# Reading a helical binder against an anti-sigma factor antagonist

## The surface and the starting design

Let's begin with the surface the binder covers. The target was a bacterial anti-sigma factor antagonist, a kind of protein that helps control gene expression by binding an anti-sigma factor. The site combined a helix face, with a phenylalanine, a valine, an alanine, a leucine and a glutamate, and neighboring loops that offered a tyrosine and several polar groups.

Target sequence: MQTLKIMQSMDRDDDTIRILACEGYMNFETYDYAMDIVNRLIQHGINRIVFDLSEVEYISSSGWAVFLGPSNTARSFGGDVKIAAMKDQVKFVFEALELNNVIESYDTVEKAVAAFKKKGN

Starting binder sequence: SVFEELRRSGFTEDERRAMLYIVDVILRGPGSPEAERLVREMLRRNGVPLDEGLLRTALQLAKDDPIAFVRVMRKAFREARRERRRRRRRR

Predicted starting complex, target first:
């Protein structure tokens, strides 16, 4: 049985940036949970979102959708959905599927947060 | 489709058949020792270094999304071939 746990926090210095720390598996059984969280944040005006993927073991094709639709929505409001800290095997799939052309990814959460601050608080 | 993705991937006919067979074995018995051995052997034959994370990911993809499985295997084989060519040039 594969599960997904998500814990929310705000960036220490900029409370307009939401960090979603993920643990487990983003697959057909769990992606709705993640999708619901991110869509609700954007619906309530929180559109600068970083997914911390450091504890995520696997993302299926349906799991990547968590970042695709919501990133387009967040961008339409001047924000984005960024991903950070992918494990090597997850990053391998990300690149094999050429998702690096459509989802902004960063080696660390700190770099993803910095990208929001550099591009326009 | 899996068939169209395999055709575009530059695999030999034998490699395509092996990948389709692996997917079939996995779908009939997810997590079977046979599927793991087949993927591990295919990676080894193509010079891909042993990586348990990649192996586990490939096995999961073969079950969840065979097209993604093909793309991941193609990337792994291409990188291994590229690395072997680099090592030969350094000699």
């Amino acid at each position: 049985m594969q599960t997904l746990k998500i814990m929310q926090s705000m960036d220490r210095d900029d409370d307009t940036i939401r960090i979603l720390a993920c643990e487990g598996y983003m697959n057909f059984e769990t992606y709705d949970y993640a999708m619901d969280i991110v869509n609700r944040l954007i619906q309530h005006g929180i559109n600068r979102i970083v997914f911390d993927l450091s504890e995520v073991e696997y993302i299926s094709s349906s799991g990547w959708a968590v970042f695709l639709g919501p990133s387009n929505t967040a961008r339409s409001f001047g924000g984005d959905v960024k991903i950070a800290a992918m494990k090597d095997q997850v990053k391998f799939v990300f690149e094999a599927l050429e998702l690096n052309n459509v989802i902004e990814s960063y080696d660390t959460v700190e770099k993803a947060v910095a990208a929001f601050k550099k591009k326009g608080n | 489709s899996v068939f169209e993705e395999l055709r575009r991937s530059g695999f030999t006919e034998d490699e395509r058949r092996a990948m389709l067979y692996i997917v079939d074995v996995i779908l009939r018995g997810p997590g079977s020792p046979e599927a793991e051995r087949l993927v591990r052997e295919m990676l080894r034959r193509n010079g891909v270094p042993l990586d348990e994370g990649l192996l586990r990911t490939a096995l999961q993809l073969a079950k969840d999304d065979p097209i993604a499985f093909v793309r991941v295997m193609r990337k792994a084989f291409r990188e291994a071939r590229r690395e072997r060519r680099r090592r030969r040039r350094r000699r």

The binder was a minibinder of 91 residues, and two of its helices did most of the work. From helix 4, Leu54 rested on the target's Phe92, Leu61 touched the target's Tyr58 and Val93, and Thr57, Gln60 and Asp64 gathered around that same Tyr58. In the loop that followed, Asp65 hydrogen-bonded to the target's Ser61. From helix 5, Arg71 lay against the target's Leu97, Val72 met Phe92 and Val93, Lys75 paired its charge with the target's Glu95, and Ala76 and Glu79 sat against Phe92.

How each change fared was inferred from a structure prediction model's view of the interface, so structures and outcomes alike were computed, not measured. Every variant was built on the working design, and replaced it only if predicted to be better.

## Leu54Gln with Lys75Gln

The Leu54Gln and Lys75Gln variant's predicted affinity for the target decreased, so the working design stayed as it was. Leu54 and Lys75 both faced the target's Phe92, and Lys75 also formed a salt bridge with Glu95. Gln54 still touched Phe92, but Gln75 kept only the target's Ala96. Nearby, Leu61 let go of Tyr58 and Val93. Glutamine carries no charge, so losing the pairing with Glu95 may have contributed, though the two changes were not separated.

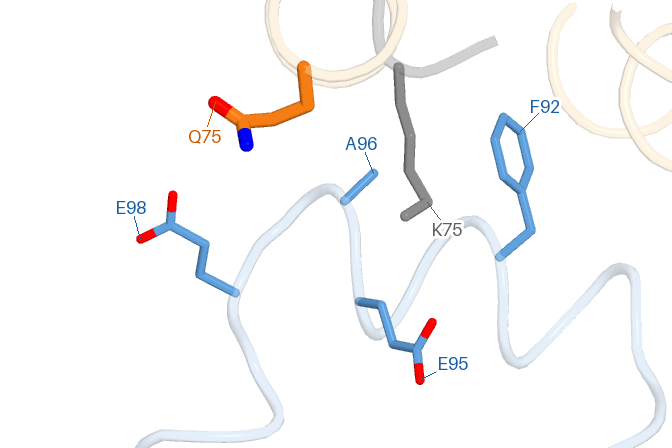
Close-up of Lys75Gln with the target's Phe92, Glu95, Ala96 and Glu98; the old side chain is gray, the new one orange and the target's residues blue. The close-ups each come from a single predicted structure, whose polar contacts are dashed; the text goes by what most predictions agree on, which may be fewer bonds.

## Arg71Tyr

It was Arg71Tyr that was being evaluated next, and the resulting binder was predicted to be a looser binder of the target than the working design. It was set aside. On helix 5, Arg71 had lain along the target's Leu97. Tyr71 kept that contact and added Ala96, so contact alone did not account for the result. One inference is that a positive charge was useful here, with the target's Glu95 and Glu98 in the same stretch of helix.

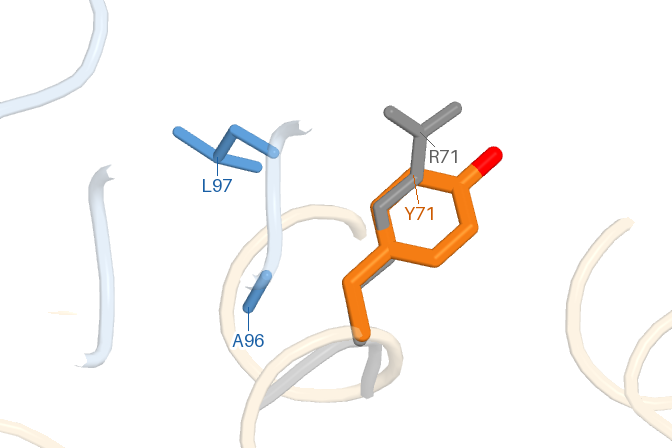
Close-up of Arg71Tyr with the target's Ala96 and Leu97.

## Arg88Gly

From what the model said, Arg88Gly likely had no effect on binding, and the change was not carried forward. Position 88 lies near the far end of helix 5. Neither the arginine nor the glycine held any lasting contact with the target, which fits the flat result: this side chain seemed to be a bystander.

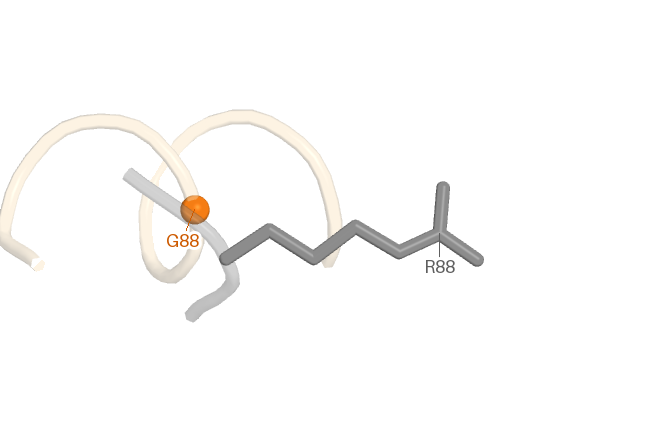
Close-up of Arg88Gly, with no target residue close enough to be drawn.

## Gly53Ala with Arg71Lys

The Gly53Ala and Arg71Lys variant's predicted affinity for the target increased, and both changes entered the working design. Gly53, on helix 4, had only grazed the target's Gln89, while Ala53 made a settled contact with it. At position 71, lysine stayed against Leu97 just as arginine had, and kept the positive charge. The small methyl group of alanine may have filled a little space beside Gln89, but the pair was tested together, so neither change can claim the gain.

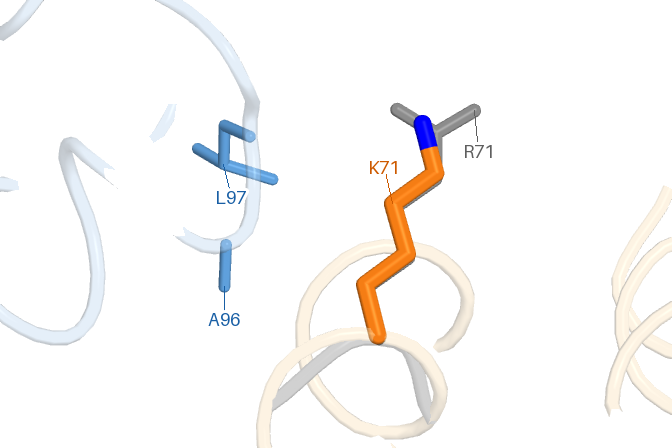
Close-up of Arg71Lys with the target's Ala96 and Leu97.

## Gln60Arg

It was Gln60Arg that was being evaluated, and the resulting binder was predicted to be about as tight a binder of the target as the working design. It was not adopted. Gln60, on helix 4, had rested on the target's Tyr58 and hydrogen-bonded to Gln2. Arg60 gave up that hydrogen bond but kept Tyr58 and reached the target's Tyr25. Arginine's long side chain can lie against aromatic rings, which may have offset the loss.

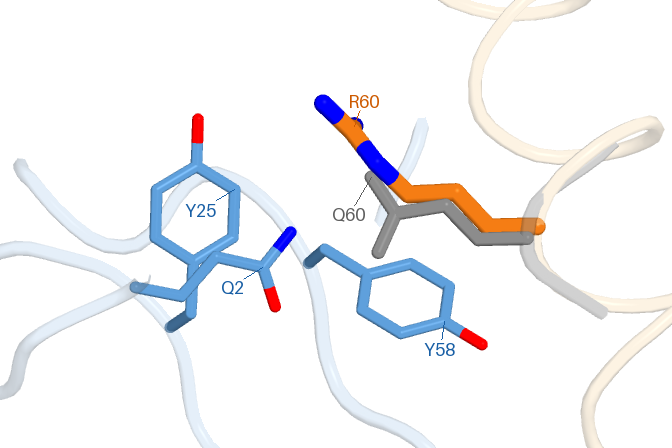
Close-up of Gln60Arg with the target's Gln2, Tyr25 and Tyr58.

## Ala53Ile with Gln60Arg

From what the model said, Ala53Ile together with Gln60Arg likely diminished binding, and the working design was kept. Ile53 still touched the target's Gln89, as Ala53 had. Arg60 kept Tyr58 but again lost the hydrogen bond to Gln2. Here we have a useful comparison: Gln60Arg alone, in this same working design, had been predicted to be neutral. Suspicion therefore falls on Ala53Ile, perhaps because a bulky, greasy side chain suited the polar Gln89 poorly.

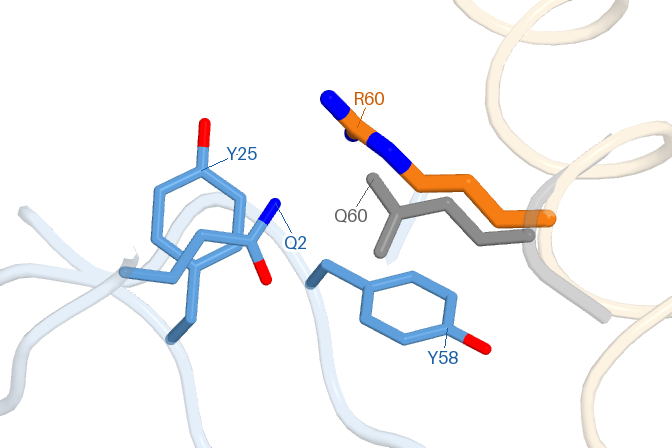
Close-up of Gln60Arg in the variant that also carried Ala53Ile, with the target's Gln2, Tyr25 and Tyr58.

## Leu61Met with Asp65Glu

The Leu61Met and Asp65Glu variant's predicted affinity for the target was maintained, more or less, and the working design went on unchanged. Met61 held on to the target's Val93 but gave up Tyr58, and the neighboring Asp64 lost its hydrogen bond to that tyrosine. Against this, Glu65 still hydrogen-bonded to Ser61, now reaching its backbone as well, and touched Ser60. Both changes preserved the character of the side chain, oily for oily and acid for acid, which may be why the pair was tolerated.

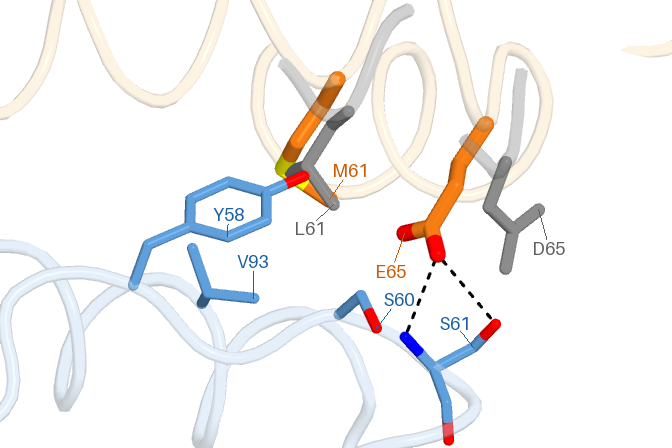
Close-up of Asp65Glu and Leu61Met with the target's Tyr58, Ser60, Ser61 and Val93.

## Ala68Gly with Val72Ala

It was Ala68Gly with Val72Ala that was being evaluated, and the resulting binder was predicted to be a far looser binder of the target than the working design. Neither change was kept. Val72, on helix 5, had sat firmly against the target's Phe92 and Val93, whereas Ala72 made only fleeting contact with Phe92 and Ala96. Gly68 contributed almost nothing, much as Ala68 had. The hydrogen bond from Asp65 to Ser61 and the contact of Glu79 with Phe92 also vanished. Less hydrophobic surface against Phe92 is a plausible cause, though the pair was never split.

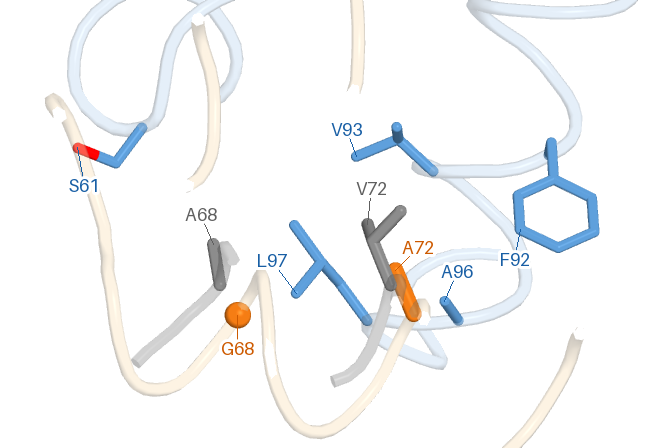
Close-up of Val72Ala and Ala68Gly with the target's Ser61, Phe92, Val93, Ala96 and Leu97.

## Lys71Phe with Glu79Arg

From what the model said, Lys71Phe with Glu79Arg likely diminished binding severely, and the variant was dropped. Phe71 covered more than Lys71 had, touching the target's Ala96 as well as Leu97. Arg79 stayed against Phe92, where Glu79 had been. The contacts therefore do not explain the fall. The loss of positive charge at 71 matches what happened with tyrosine there, but the reversal of charge at 79 could equally be to blame.

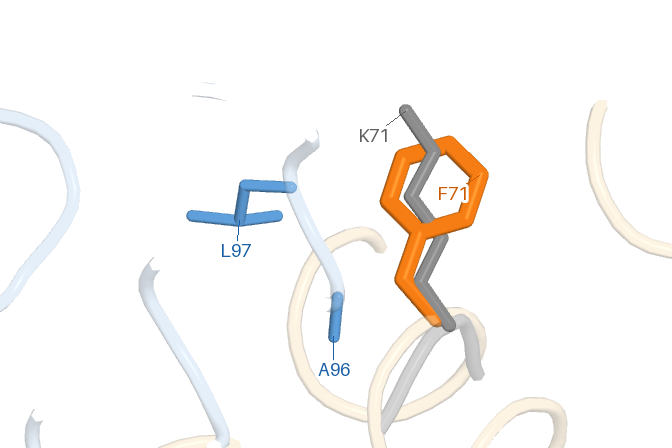
Close-up of Lys71Phe with the target's Ala96 and Leu97.

## Lys71Glu with Lys75Arg

The Lys71Glu and Lys75Arg variant's predicted affinity for the target decreased sharply, leaving the working design in place. Arg75 did everything Lys75 had done, keeping Phe92, Ala96 and the salt bridge with the target's Glu95. Glu71, by contrast, only brushed Ala96 and Leu97. A negative charge placed near the target's own glutamates would be expected to repel, so position 71 is the likelier culprit, although the test did not isolate it.

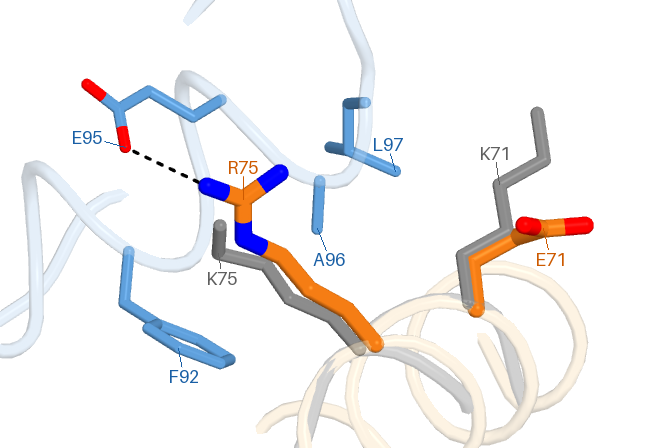
Close-up of Lys75Arg and Lys71Glu with the target's Phe92, Glu95, Ala96 and Leu97.

## Ala68Leu with Lys75Met

It was Ala68Leu with Lys75Met that was being evaluated, and the resulting binder was predicted to be much looser on the target than the working design, which therefore stood. Leu68 gained a firm contact with the target's Leu97, and Met75 still lay against Phe92, Glu95 and Ala96. But methionine has no charge, so the salt bridge with Glu95 was gone. Three other contacts went too: Leu54 with Phe92, Leu61 with Val93, and Lys71 with Leu97. The share owed to each change remains unknown.

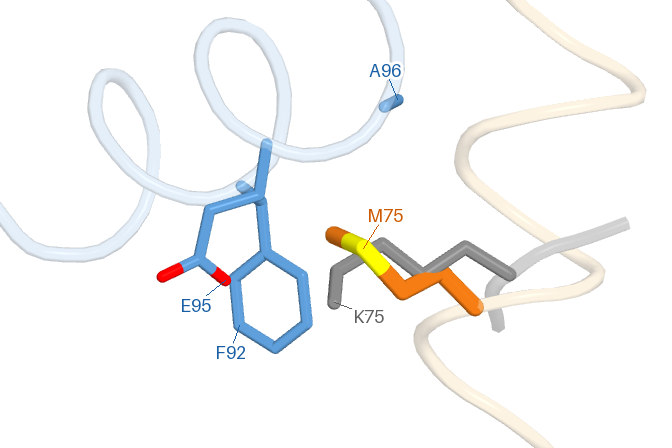
Close-up of Lys75Met with the target's Phe92, Glu95 and Ala96.

## Glu79Asp

From what the model said, Glu79Asp likely had next to no effect on binding, and the working design kept its glutamate. Glu79, on helix 5, had rested against the target's Phe92, while the shorter Asp79 scarcely reached it. That the prediction hardly moved suggests this contact carried little weight.

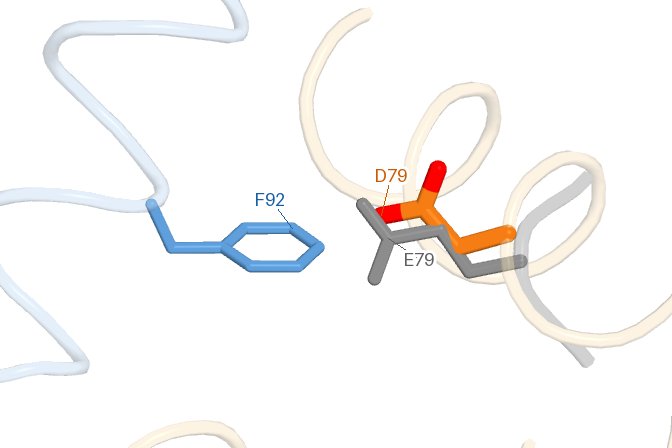
Close-up of Glu79Asp with the target's Phe92.

## Thr57Ile

The Thr57Ile variant's predicted affinity for the target decreased, and threonine was retained. This one is instructive, because the contacts multiplied. Thr57, on helix 4, had touched only the target's Tyr58, whereas Ile57 touched Tyr58, Gln89 and Val90. A possible reason is that isoleucine lacks threonine's hydroxyl group, and so suited the polar parts of this neighborhood less well.

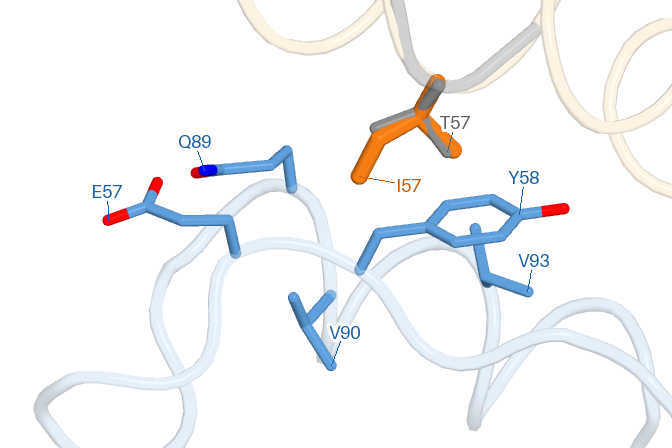
Close-up of Thr57Ile with the target's Glu57, Tyr58, Gln89, Val90 and Val93.

## Pro49Glu

It was Pro49Glu that was being evaluated, and the resulting binder was predicted to be a tighter binder of the target than the working design. Glu49 was carried forward, joining Ala53 and Lys71. Position 49 sits in the loop just before helix 4, and neither side chain had a lasting contact with the target. Elsewhere, Leu54 picked up the target's Gln89, while Gln60 lost its hydrogen bond to Gln2. These small shifts do not really explain the improvement.

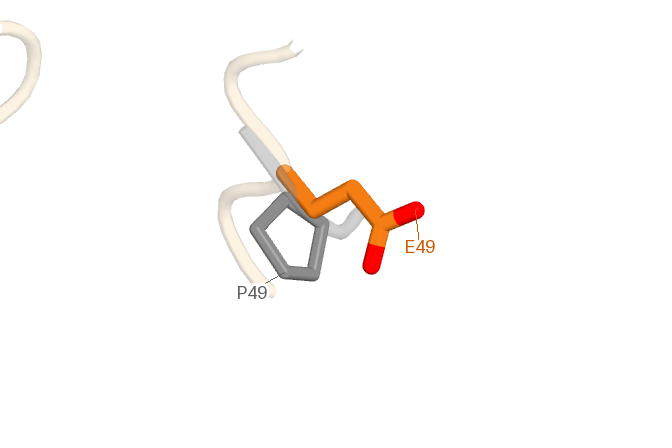
Close-up of Pro49Glu, with no target residue close enough to be drawn.

## Ala53Met with Asp65Asn

From what the model said, Ala53Met with Asp65Asn likely diminished binding greatly, and neither was adopted. Met53 kept the contact with the target's Gln89. Asn65 still sat against Ser61, but the hydrogen bond that Asp65 had made there was missing. Asparagine is close to aspartate in size but has no negative charge, which may have mattered. The larger side chain at 53 may have done harm too.

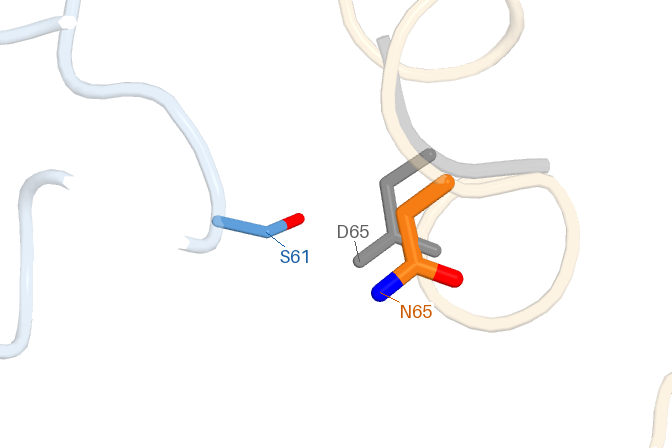
Close-up of Asp65Asn with the target's Ser61.

## Gln60Tyr with Asp64Thr

The Gln60Tyr and Asp64Thr variant's predicted affinity for the target decreased greatly, and the working design was retained. Before the change, Gln60 lay against the target's Tyr58 and Asp64 hydrogen-bonded to it. Afterward, the model could not place the binder reliably, so there are no new contacts to interpret. Removing the acid at 64 and adding an aromatic ring at 60 both altered the surroundings of Tyr58, and the test cannot say which mattered more.

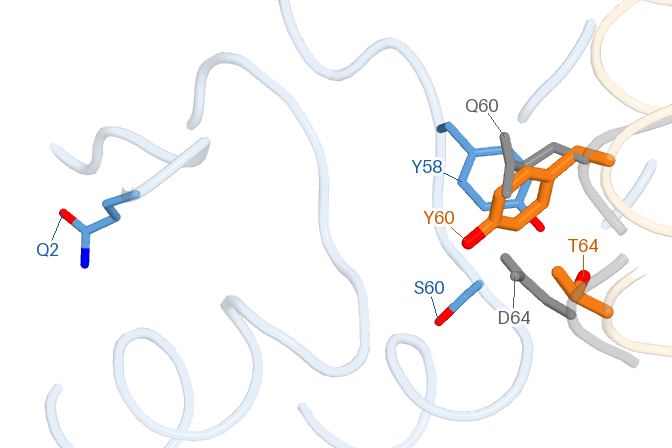
Close-up of Gln60Tyr and Asp64Thr with the target's Gln2, Tyr58 and Ser60.

## Ser9Leu with Gln60Arg

It was Ser9Leu with Gln60Arg that was being evaluated, and the resulting binder was predicted to be looser on the target than the working design, so neither change was kept. Position 9, in a loop, had no lasting contact with the target before or after. Arg60 stayed on Tyr58, as Gln60 had, and Lys75 gained a contact with Glu95. Nothing in these contacts accounts for the loss. Gln60Arg had looked neutral earlier, but that was before Glu49 arrived, so blaming Ser9Leu would be only a guess.

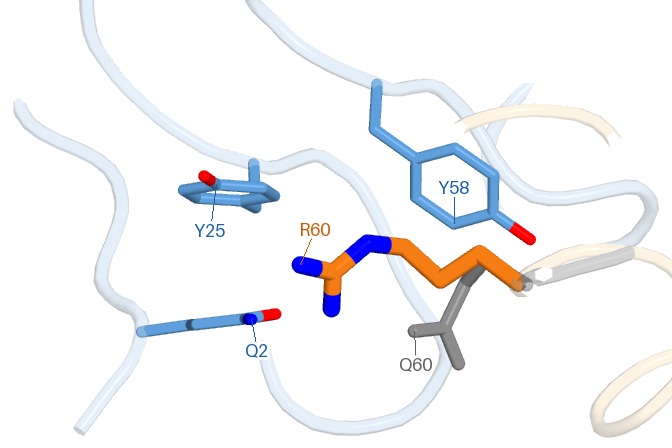
Close-up of Gln60Arg in the variant that also carried Ser9Leu, with the target's Gln2, Tyr25 and Tyr58.

## Asp65Arg

From what the model said, Asp65Arg likely diminished binding drastically, and aspartate stayed. This was a single change, so the effect belongs to it alone. Asp65 had hydrogen-bonded to the target's Ser61 from the loop between the two helices. With arginine there, the model no longer settled on a dependable placement. Swapping a compact acid for a long, positively charged side chain probably upset this spot.

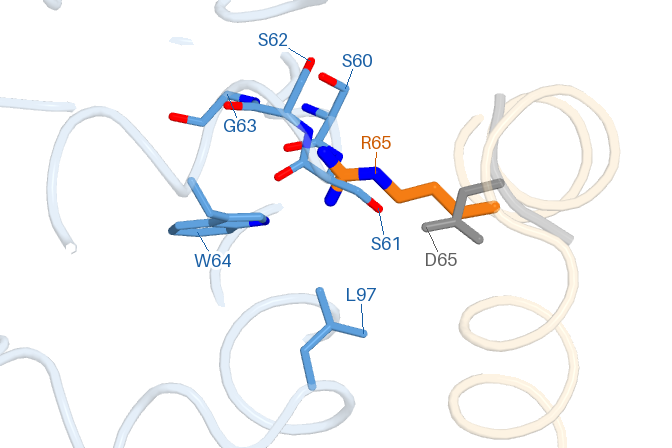
Close-up of Asp65Arg, the variant laid onto the earlier design's pose, with the target's Ser60, Ser61, Ser62, Gly63, Trp64 and Leu97.

## Lys71Leu with Glu79Phe

The Lys71Leu and Glu79Phe variant's predicted affinity for the target decreased, and the working design stood. Leu71 still covered the target's Leu97, but Phe79 held no lasting contact, where Glu79 had touched Phe92. The binder's Arg74 gained a salt bridge with the target's Glu98, which evidently did not make up the difference. Once more, an uncharged side chain at 71 accompanied a loss, though Glu79Phe may have shared in it.

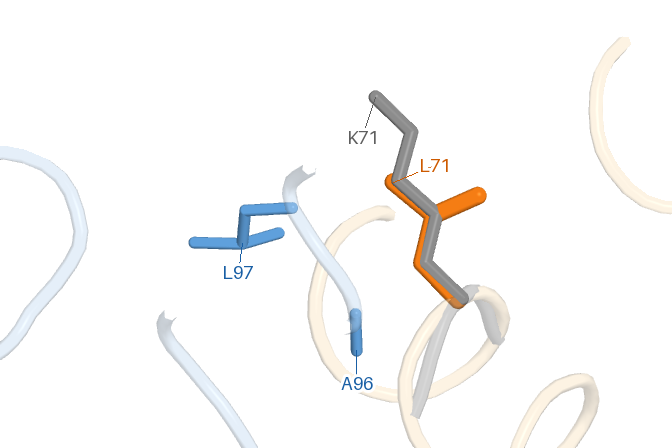
Close-up of Lys71Leu with the target's Ala96 and Leu97.

## The final design

The best design overall was therefore the starting binder with Pro49Glu, Gly53Ala and Arg71Lys. It was predicted to bind far better than the start.

Final binder sequence: SVFEELRRSGFTEDERRAMLYIVDVILRGPGSPEAERLVREMLRRNGVELDEALLRTALQLAKDDPIAFVKVMRKAFREARRERRRRRRRR

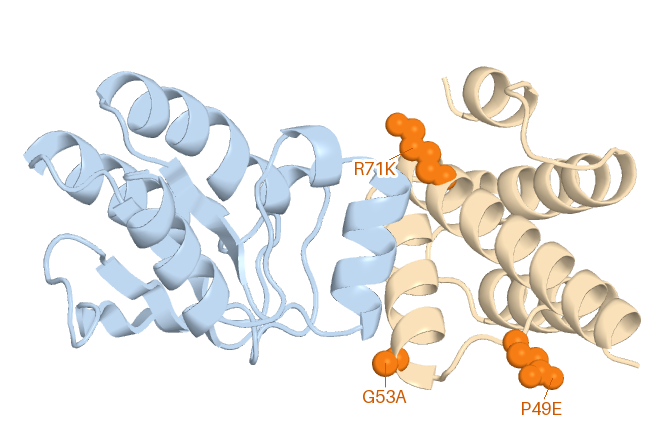
The whole final complex, with the target pale blue, the binder pale orange and the side chains that differ from the start shown as orange spheres.

## What this target wants from a binder

The predictions favored a binder that set oily side chains against the target's Phe92 and Val93 and surrounded them with well-chosen polar and charged ones. Leu54, Leu61 and Val72 formed the oily part. Methionine was tolerated at 61 alongside Asp65Glu, while trimming 72 to alanine went with a large loss, in company with Ala68Gly.

Position 71, over Leu97, favored a positive charge. Tyrosine lost on its own, and phenylalanine, leucine and glutamate all lost in pairs, even where they kept or added contact. At 75, lysine paired with the target's Glu95. Glutamine and methionine broke that pairing in losing variants, and arginine kept it but also lost, beside Lys71Glu, so its own merit is unsettled.

Position 65 favored an acid facing Ser61: arginine was severely harmful alone, asparagine failed in a pair, and glutamate was tolerated in one. Position 53 favored something small, with alanine in the best design and isoleucine and methionine both in losing pairs. Threonine served better than isoleucine at 57. Near Tyr58, Gln60 could become arginine without cost in one setting, while the value of Asp64 was never tested alone.

Positions 79 and 88 tolerated the mild single changes tried there. Glu49 helped without touching the target, for reasons the contacts do not reveal. What to avoid, then, is extra bulk at 53 or 57, a lost positive charge at 71, and a positive charge at 65. More contact did not reliably mean a better predicted binder.